# Supplementary Note: Sequence Variants of a Minibinder against a Secreted Protein from Gammaproteobacteria

The target was a secreted protein from Gammaproteobacteria; the sequence used may be one domain of it.

Target sequence: MKTFSKIIAVAVCVLSLSAHADGYRVVELGGGSPSDIPWVRIITNQNDWDDLARESYAANGMSPVVLCGDTPMGIDCMASPPAVDFETEQVVVGGLGLQPDSGHNMVVSNVFASESSGYQYVGVMDIVPGSGCATLPVVTNPMIAIVVEKTDLPLRLGFSIATTSCDILTLDL

Starting minibinder sequence: MEEQLKAIEEHLEKMDLSEEEKEEYKKNLIEIVKENDITDPNRIPSVLAAYHMQKAFEGIQEAQQ

Structure prediction before any mutation:
């Protein structure tokens, strides 16, 4: 096996054009990942989205009942996830499960839908620390939720790992 | 390679997988570890997560056909 030379790859994620970046958004559920093992779901309706939000709150030990209200008295409500229009949108959501260290950074690598290709693609990348990087030995449970267009095309998910280099963190001379 | 094998077996036991699935995962994860020269056993949970998320998504697509 030939080890290629380390390349300092600080996130040159070249999304091909800025117009393609407008086809998705990343949202936060407010809680934690509801699973200690890796998982992925496609959420296509409001009830499933609301259920996942409650699971996420529970994962962090948070009450899903919050004060809401346009009134001075305050009224207990169920926490709502970020707004999604399930007439035109759907959510790809997933988590890595428990990881033994810090430094995982889940990002979208690519999103597109094409009649010519015949599918809709959502790519997710876990950017992990390389062997030369300092990490905290702290258990984490990373999660990402990606709102994309609802289409009639088959959905494909790409999941990849990229390793960062930390060789430039060594100051020597 | 013993540390990476131990980590693979440890993390697979936590997964909700059949014994047949665990054996398939173990075989493929060993190959991935060797091909990518992964020496740190702490990388095993992230490699397993990537592999599993791909396999789980393939199952969702097959069930929808």
């Amino acid at each position: 096996m030939k080890t290629f030379s380390k390349i300092i790859a600080v996130a040159v994620c070249v999304l091909s054009l800025s117009a393609h970046a407008d086809g998705y958004r990343v949202v936060e559920l407010g809680g934690g990942s509801p699973s200690d093992i890796p998982w992925v779901r496609i959420i296509t309706n409001q009830n499933d989205w609301d259920d996942l939000a409650r699971e996420s709150y529970a994962a962090n030990g948070m009450s899903p009942v919050v004060l809401c209200g346009d009134t001075p008295m305050g009224i207990d409500c169920m926490a709502s996830p970020p707004a999604v229009d399930f007439e035109t949108e759907q959510v790809v959501v997933g988590g890595l499960g428990l990881q033994p260290d810090s430094g995982h950074n889940m990002v979208v690598s690519n999103v597109f839908a094409s009649e010519s290709s015949g599918y809709q693609y959502v790519g997710v990348m876990d950017i992990v620390p390389g062997s030369g990087c300092a990490t905290l030995p702290v258990v984490t449970n990373p999660m990402i939720a990606i709102v994309v267009e609802k289409t009639d095309l088959p959905l494909r998910l790409g999941f990849s790992i990229a390793t960062t280099s930390c060789d430039i963190l060594t100051l020597d001379l | 390679m013993e540390e990476q094998l131990k980590a693979i077996e440890e993390h697979l036991e936590k997964m909700d997988l059949s014994e047949e699935e665990k054996e398939e995962y173990k075989k493929n994860l060993i190959e991935i570890v060797k091909e990518n020269d992964i020496t740190d056993p702490n990388r095993i949970p992230s490699v397993l997560a990537a592999y599993h998320m791909q396999k789980a998504f393939e199952g969702i697509q097959e069930a929808q056909q």

All structures and binding outcomes below were computed from predicted interfaces; none has been measured.

## 1. N to E at position 42 and Q to Y at position 54

Both mutations lay on helix 3 of the binder. In the parent, here the starting design, N42 rested against target P100, and the side chain of Q54 hydrogen-bonded to the backbone of target L157. The prediction for the pair: probably a much worse binder. The parent was retained. The variant's placement on the target was not modelled with confidence, so its new contacts cannot be described. One plausible factor was charge, since E42 would bring a negative group close to target D101.

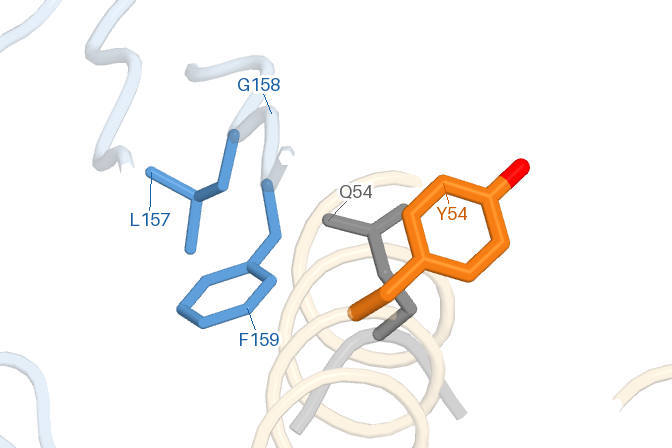
Close-up of Q to Y at position 54, with the old side chain in gray, the new one in orange and target residues L157, G158 and F159 in blue. These views use one predicted model apiece and draw its polar contacts as dashes; the text counts only contacts that most of the models share.

## 2. A to I at position 49 and Q to E at position 54

A49, on helix 3, sat against target P38 and L96, while Q54 again supplied its hydrogen bond to the backbone of L157. Owing to the two mutations, the complex was predicted to weaken severely, and neither was carried forward. The model gave no reliable position for the altered binder. The larger I49 may have been too bulky for a place that A49 filled closely, although the change at position 54 could equally have contributed.

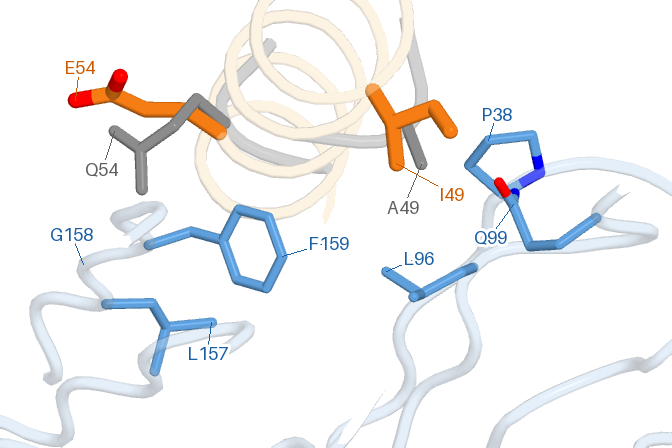
Close-up of A to I at position 49 and Q to E at position 54, near target residues P38, L96, Q99, L157, G158 and F159.

## 3. M to V at position 53 and I to P at position 60

Two nonpolar residues of helix 3 were replaced. M53 lay over target G94, G95 and F159; I60 made only marginal contact with target V40 and I42. The double variant showed poorer predicted binding, and the parent stood. Its bound arrangement was too uncertain for contacts to be read. P is poorly suited to the body of a helix, so the mutation at position 60 may have been costly, but the pair does not separate the two effects.

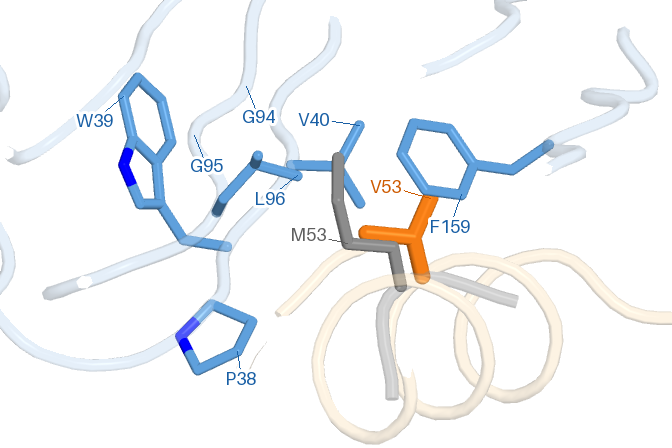
Close-up of M to V at position 53, near target residues P38, W39, V40, G94, G95, L96 and F159.

## 4. A to Y at position 49 and F to V at position 57

A49 contacted target P38 and L96. F57, further along helix 3, covered target I42, L155, R156 and L157. The prediction: probably a much worse binder, so both parental residues were kept. No dependable interface was obtained for the variant. A likely contribution was size at both sites, with a bulky ring added where A49 had been and a broad one removed at position 57.

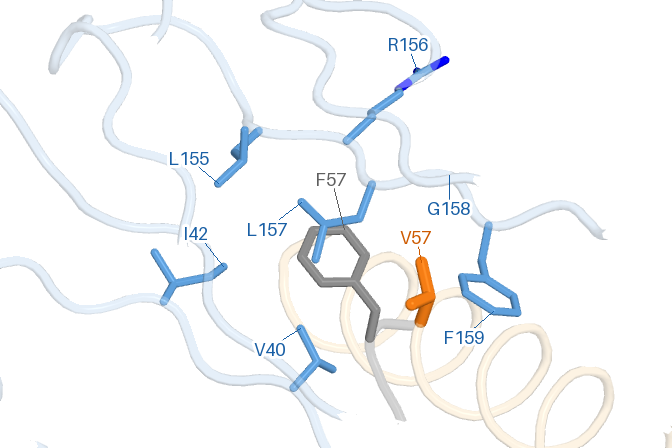
Close-up of F to V at position 57, near target residues V40, I42, L155, R156, L157, G158 and F159.

## 5. N to Q at position 36

This single mutation was on helix 2, where N36 had no lasting contact with the target. Owing to the substitution, the complex was predicted to strengthen, and Q36 was carried into the new parent. Q36 did not touch the target either. The one recorded gain was elsewhere, where binder I60 now met target V40. The contacts do not explain how a change at position 36 would have produced the improvement.

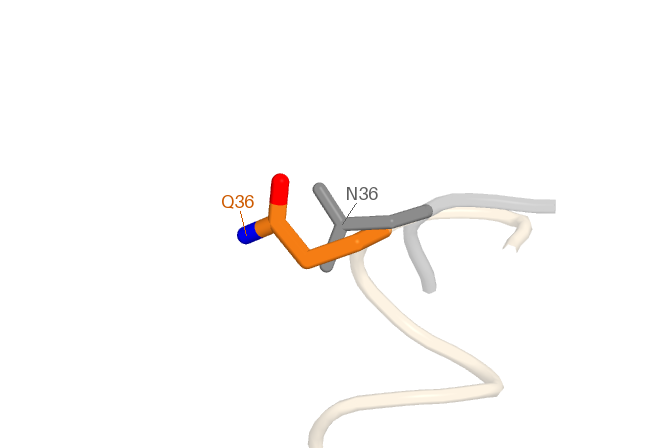
Close-up of N to Q at position 36, with no target residue close enough to be drawn.

## 6. A to S at position 50

Position 50 faced the target from helix 3, and A50 touched target I161 in the parent. The A to S variant showed poorer predicted binding, and A50 was kept. S50 itself met both F159 and I161, so local contact was not reduced. However, the hydrogen bond from the side chain of binder Q61 to the backbone of target L155 was lost, which may account for part of the decline.

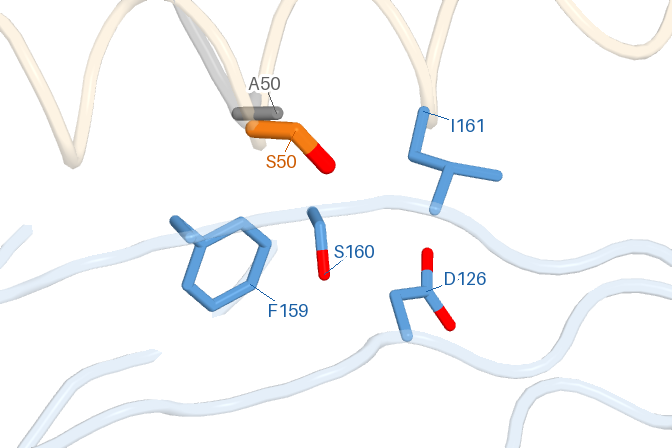
Close-up of A to S at position 50, near target residues D126, F159, S160 and I161.

## 7. A to R at position 56 and I to V at position 60

Both sites were on helix 3, beside target V40. A56 only grazed that residue, whereas I60 rested firmly against it. The prediction for the pair: probably a worse binder. The parent was unchanged. The variant's pose was not resolved with confidence. The long, charged R56 may have been a poor match for a nonpolar neighbor, though the smaller V60 could also have mattered.

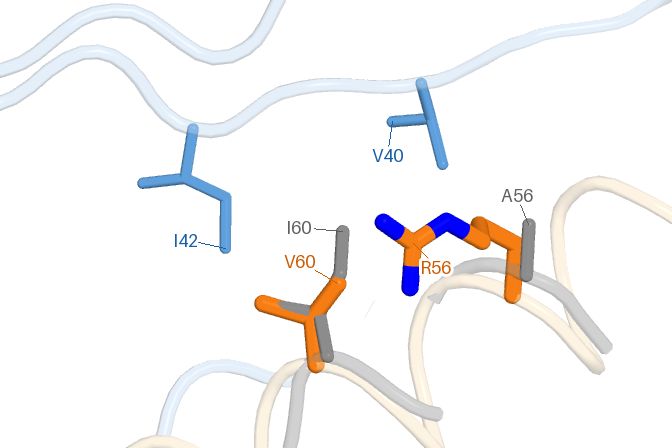
Close-up of A to R at position 56 and I to V at position 60, near target residues V40 and I42.

## 8. R to E at position 43 and F to H at position 57

On helix 3, R43 contacted target V128 and hydrogen-bonded through its side chain to the backbone of target P129. In the starting design it had also formed a salt bridge with target D101. F57 covered I42, L155, R156 and L157. Owing to the two mutations, the complex was predicted to weaken severely, and neither was adopted. New contacts could not be assigned with confidence. Reversing the charge at position 43 would be expected to set E43 against D101, although the loss of F57 was not tested separately.

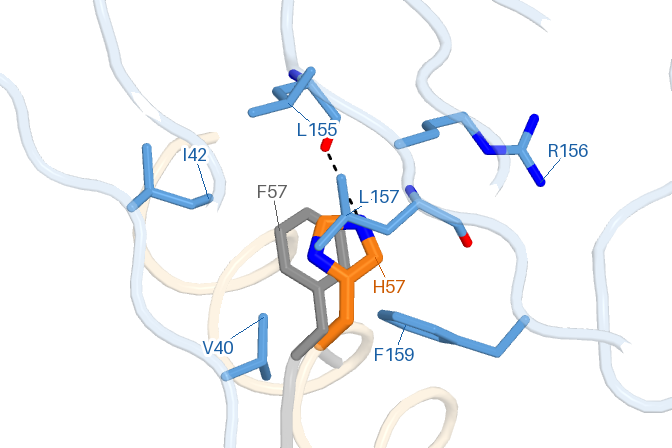
Close-up of F to H at position 57, near target residues V40, I42, L155, R156, L157 and F159.

## 9. M to L at position 53 and F to L at position 57

M53 contacted target W39, G94, G95 and F159, and F57 covered I42, L155, R156 and L157. The double variant showed poorer predicted binding, so the parent was kept. L53 met W39, V40 and F159, but L57 retained only L157. Binder Q54 also lost its hydrogen bond to the backbone of L157 and its contact with F159, and I60 lost V40. The smaller surface of L57 compared with F57 was a probable factor.

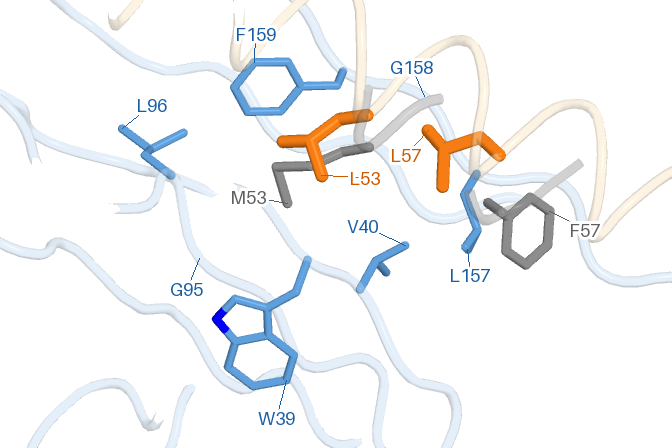
Close-up of M to L at position 53 and F to L at position 57, near target residues W39, V40, G95, L96, L157, G158 and F159.

## 10. A to I at position 50 and Q to Y at position 61

A50 touched target I161, and the side chain of Q61, near the end of helix 3, hydrogen-bonded to the backbone of target L155. The prediction: probably a better binder. Both mutations passed into the new parent. I50 reached D126, F159, S160 and I161, while Y61 gave up the hydrogen bond and made only slight contact with P154 and L155. The wider nonpolar contact of I50 may have outweighed that loss, but the two effects were not isolated.

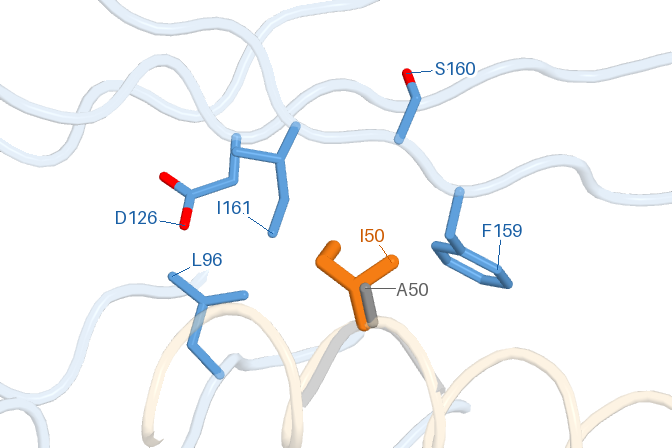
Close-up of A to I at position 50, near target residues L96, D126, F159, S160 and I161.

## 11. I to N at position 50 and M to L at position 53

In the new parent, I50 contacted D126, F159, S160 and I161, and M53 contacted W39, G94, G95 and F159. With these two mutations, the complex was predicted to stay about as strong as before, and the parent was retained. N50 kept F159 and I161, and L53 met P38, W39, V40 and F159. Binder F57 gained V40, while Y61 and Q64 gained P154. Against this, V47 lost I161, and the side chains of H52 and Q54 lost hydrogen bonds to the backbones of P38 and L157. These gains and losses may have roughly cancelled.

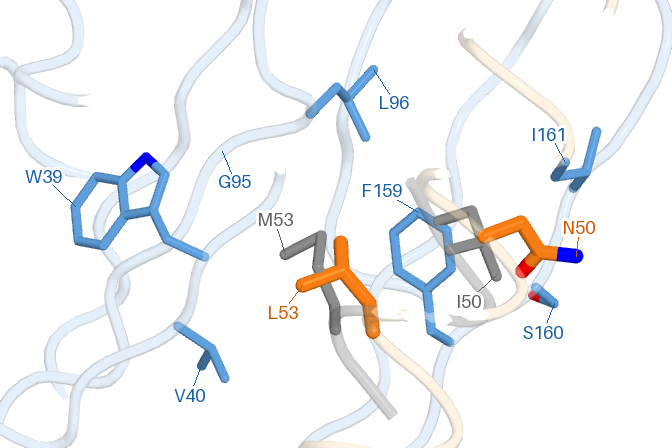
Close-up of I to N at position 50 and M to L at position 53, near target residues W39, V40, G95, L96, F159, S160 and I161.

## 12. M to A at position 53 and Q to K at position 54

M53 contacted W39, G94, G95 and F159. Its neighbor Q54 touched F159 and hydrogen-bonded to the backbone of L157. The double variant showed poorer predicted binding and was not carried forward. The binder shifted on the target. A53 met P38 and L96, and K54 touched F159 while hydrogen-bonding to its backbone. F57 gained V40 and F159, and E58 gained G158, but M15 lost I37 and P38, and R43 lost V128. The small A53 no longer reached F159, which may have contributed.

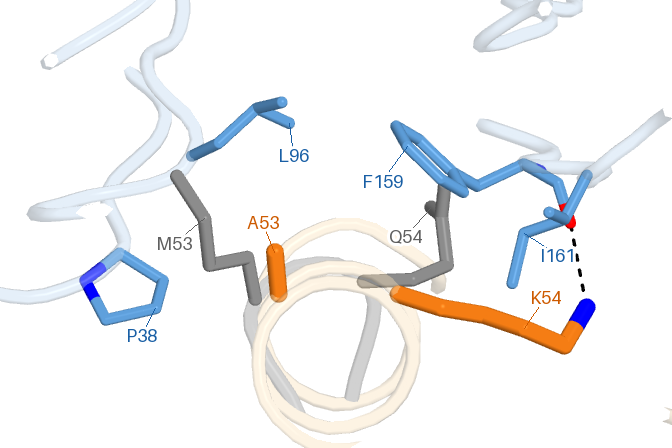
Close-up of M to A at position 53 and Q to K at position 54, with the old binder laid onto the new pose, near target residues P38, L96, F159 and I161.

## 13. I to P at position 50 and Y to F at position 61

I50 contacted D126, F159, S160 and I161, whereas Y61 made slight contact with P154 and L155. The prediction: probably a much worse binder, and the parent remained in place. P50 met only H104 and I161. F61 contacted P154 and R156, M53 gained L96, and F57 gained V40. M15 lost P38, and P45 lost both its contact with P100 and its backbone hydrogen bond to Q99. P within helix 3 was a likely source of the disruption, though F61 was changed at the same time.

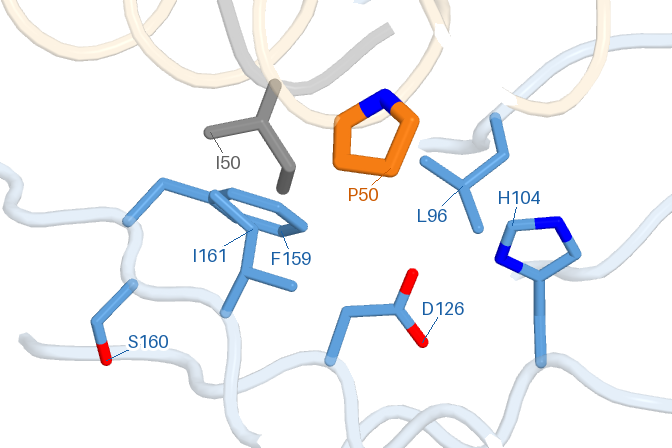
Close-up of I to P at position 50, near target residues L96, H104, D126, F159, S160 and I161.

## 14. P to A at position 45 and Y to Q at position 61

P45, early in helix 3, touched target P100 and formed a hydrogen bond from its own backbone to target Q99. Y61 still made only slight contact with P154 and L155. Owing to the two mutations, the complex was predicted to strengthen, and both entered the new parent. A45 kept P100 but not the hydrogen bond, and I50 lost I161. The side chain of Q61 again hydrogen-bonded to the backbone of L155. That recovered polar contact may have helped, but the contribution of A45 remained unresolved.

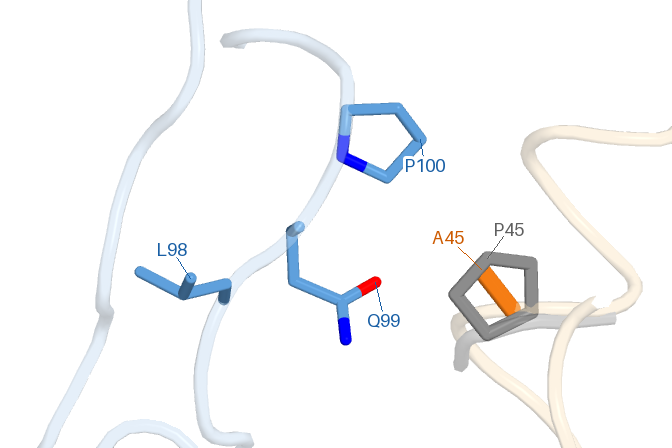
Close-up of P to A at position 45, near target residues L98, Q99 and P100.

## 15. N to D at position 42 and I to S at position 50

N42 contacted target P100 and D101, and I50 contacted L96, D126, F159 and S160. The double variant showed much poorer predicted binding, and the parent was kept. The model did not place it securely enough to list contacts. D42 would add a negative charge beside D101, a likely source of repulsion, although the loss of I50 may also have contributed.

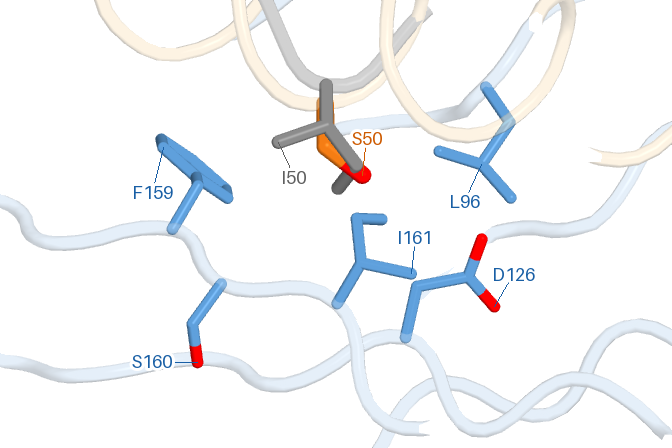
Close-up of I to S at position 50, near target residues L96, D126, F159, S160 and I161.

## 16. S to Q at position 46 and M to V at position 53

S46 hydrogen-bonded to target Q99 through both its backbone and its side chain, and M53 contacted G94, G95, L96 and F159. The prediction: probably a better binder. Both mutations were carried forward. Q46 kept the backbone hydrogen bond to Q99, touched H104 and I161, and hydrogen-bonded to D126. V53 met P38, V40 and F159. I50 exchanged D126 and S160 for I161, Q54 gained contact with L157, and F57 gained V40. The longer polar side chain of Q46 probably helped by reaching D126, but V53 was introduced with it.

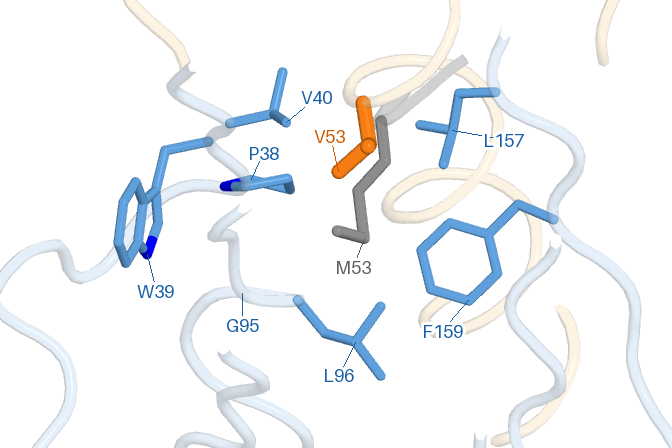
Close-up of M to V at position 53, near target residues P38, W39, V40, G95, L96, L157 and F159.

## 17. I to F at position 50 and F to G at position 57

I50 contacted F159 and I161, and F57 covered V40, I42, L155, R156 and L157. Owing to the two mutations, the complex was predicted to weaken severely, and the parent was retained. No trustworthy pose emerged from which to read new contacts. G57 has no side chain with which to replace the broad contact of F57, a probable cost, but the effect of F50 cannot be separated from it.

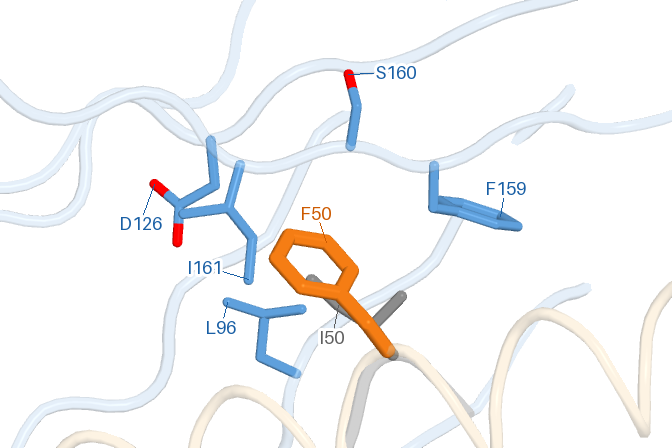
Close-up of I to F at position 50, near target residues L96, D126, F159, S160 and I161.

## 18. Q to V at position 46 and Q to I at position 54

Q46 hydrogen-bonded to Q99 through its backbone, touched H104 and I161, and hydrogen-bonded to D126. Q54 contacted L157 and F159 and hydrogen-bonded to the backbone of L157. The double variant showed much poorer predicted binding and was not adopted. The binder shifted. V46 met only F159, while I54 met L157 and G158. Q36 gained S160 and a side-chain hydrogen bond to the backbone of I161, and V47 gained I161, but N42 lost P100 and D101, and A45 lost P100. Two nonpolar side chains could not replace the hydrogen bonds made by Q46 and Q54, a likely reason for the decline.

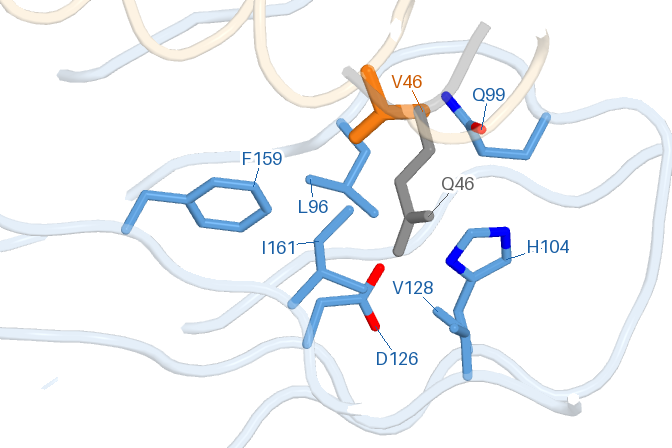
Close-up of Q to V at position 46, near target residues L96, Q99, H104, D126, V128, F159 and I161.

## Final design

The best design overall was the parent established with Q46 and V53. It differed from the starting design by Q36, A45, Q46, I50 and V53, with Q61 restored to its original identity. It was predicted to bind far better than the starting design, through a confidently modelled interface.

Final minibinder sequence: MEEQLKAIEEHLEKMDLSEEEKEEYKKNLIEIVKEQDITDPNRIAQVLAIYHVQKAFEGIQEAQQ

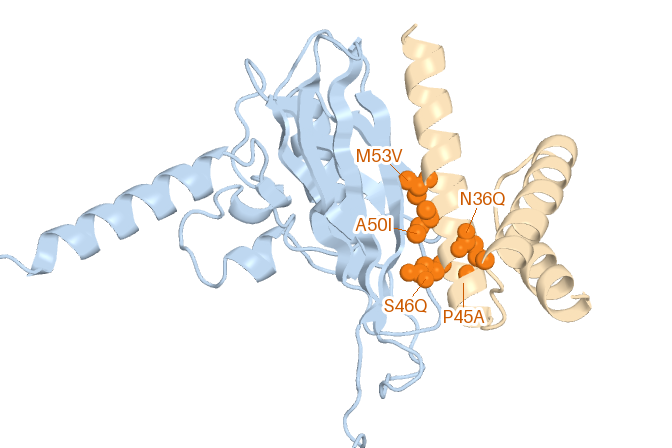
The whole final complex, with the target in pale blue, the binder in pale orange and the side chains that differ from the start shown as orange spheres.

## What this target wants from a binder

The predictions favored a binder whose third helix combines a nonpolar face with a few well-placed polar groups. At position 57, they favored a large aromatic side chain: F57 covered V40, I42, L155, R156 and L157, and every variant with V, H, L or G there ranked lower, although always alongside a second mutation. Position 60 appeared to suit I, beside V40 and I42, with the same reservation. Position 49 seemed to need a small residue against P38 and L96, as both larger replacements occurred in much weaker predicted complexes.

Position 50 was more permissive. I was favored near F159 and I161, and N was tolerated alongside L53, but S ranked lower even when tested alone. P and F appeared only in much weaker pairs. At position 53, V served well beside Q46 yet had ranked lower beside P60, so its value probably depends on its surroundings.

Polar side chains were favored where they could meet the target's exposed backbone or charged groups. Q54 paired with the backbone of L157, and none of its replacements (Y, E, K or I) appeared in an improved design. Q61 paired with the backbone of L155, although Y61 was once accepted together with I50. Q46 reached D126, while its replacement by V accompanied a large predicted loss.

Near D101, the predictions favored R at position 43 and neutral N at position 42; acidic residues at either position appeared only in much weaker variants and are best avoided. P is also a risky choice within the body of helix 3. Finally, the gain from Q36, away from the interface, was predicted without a contact-based explanation and should be treated as an observation, not a rule.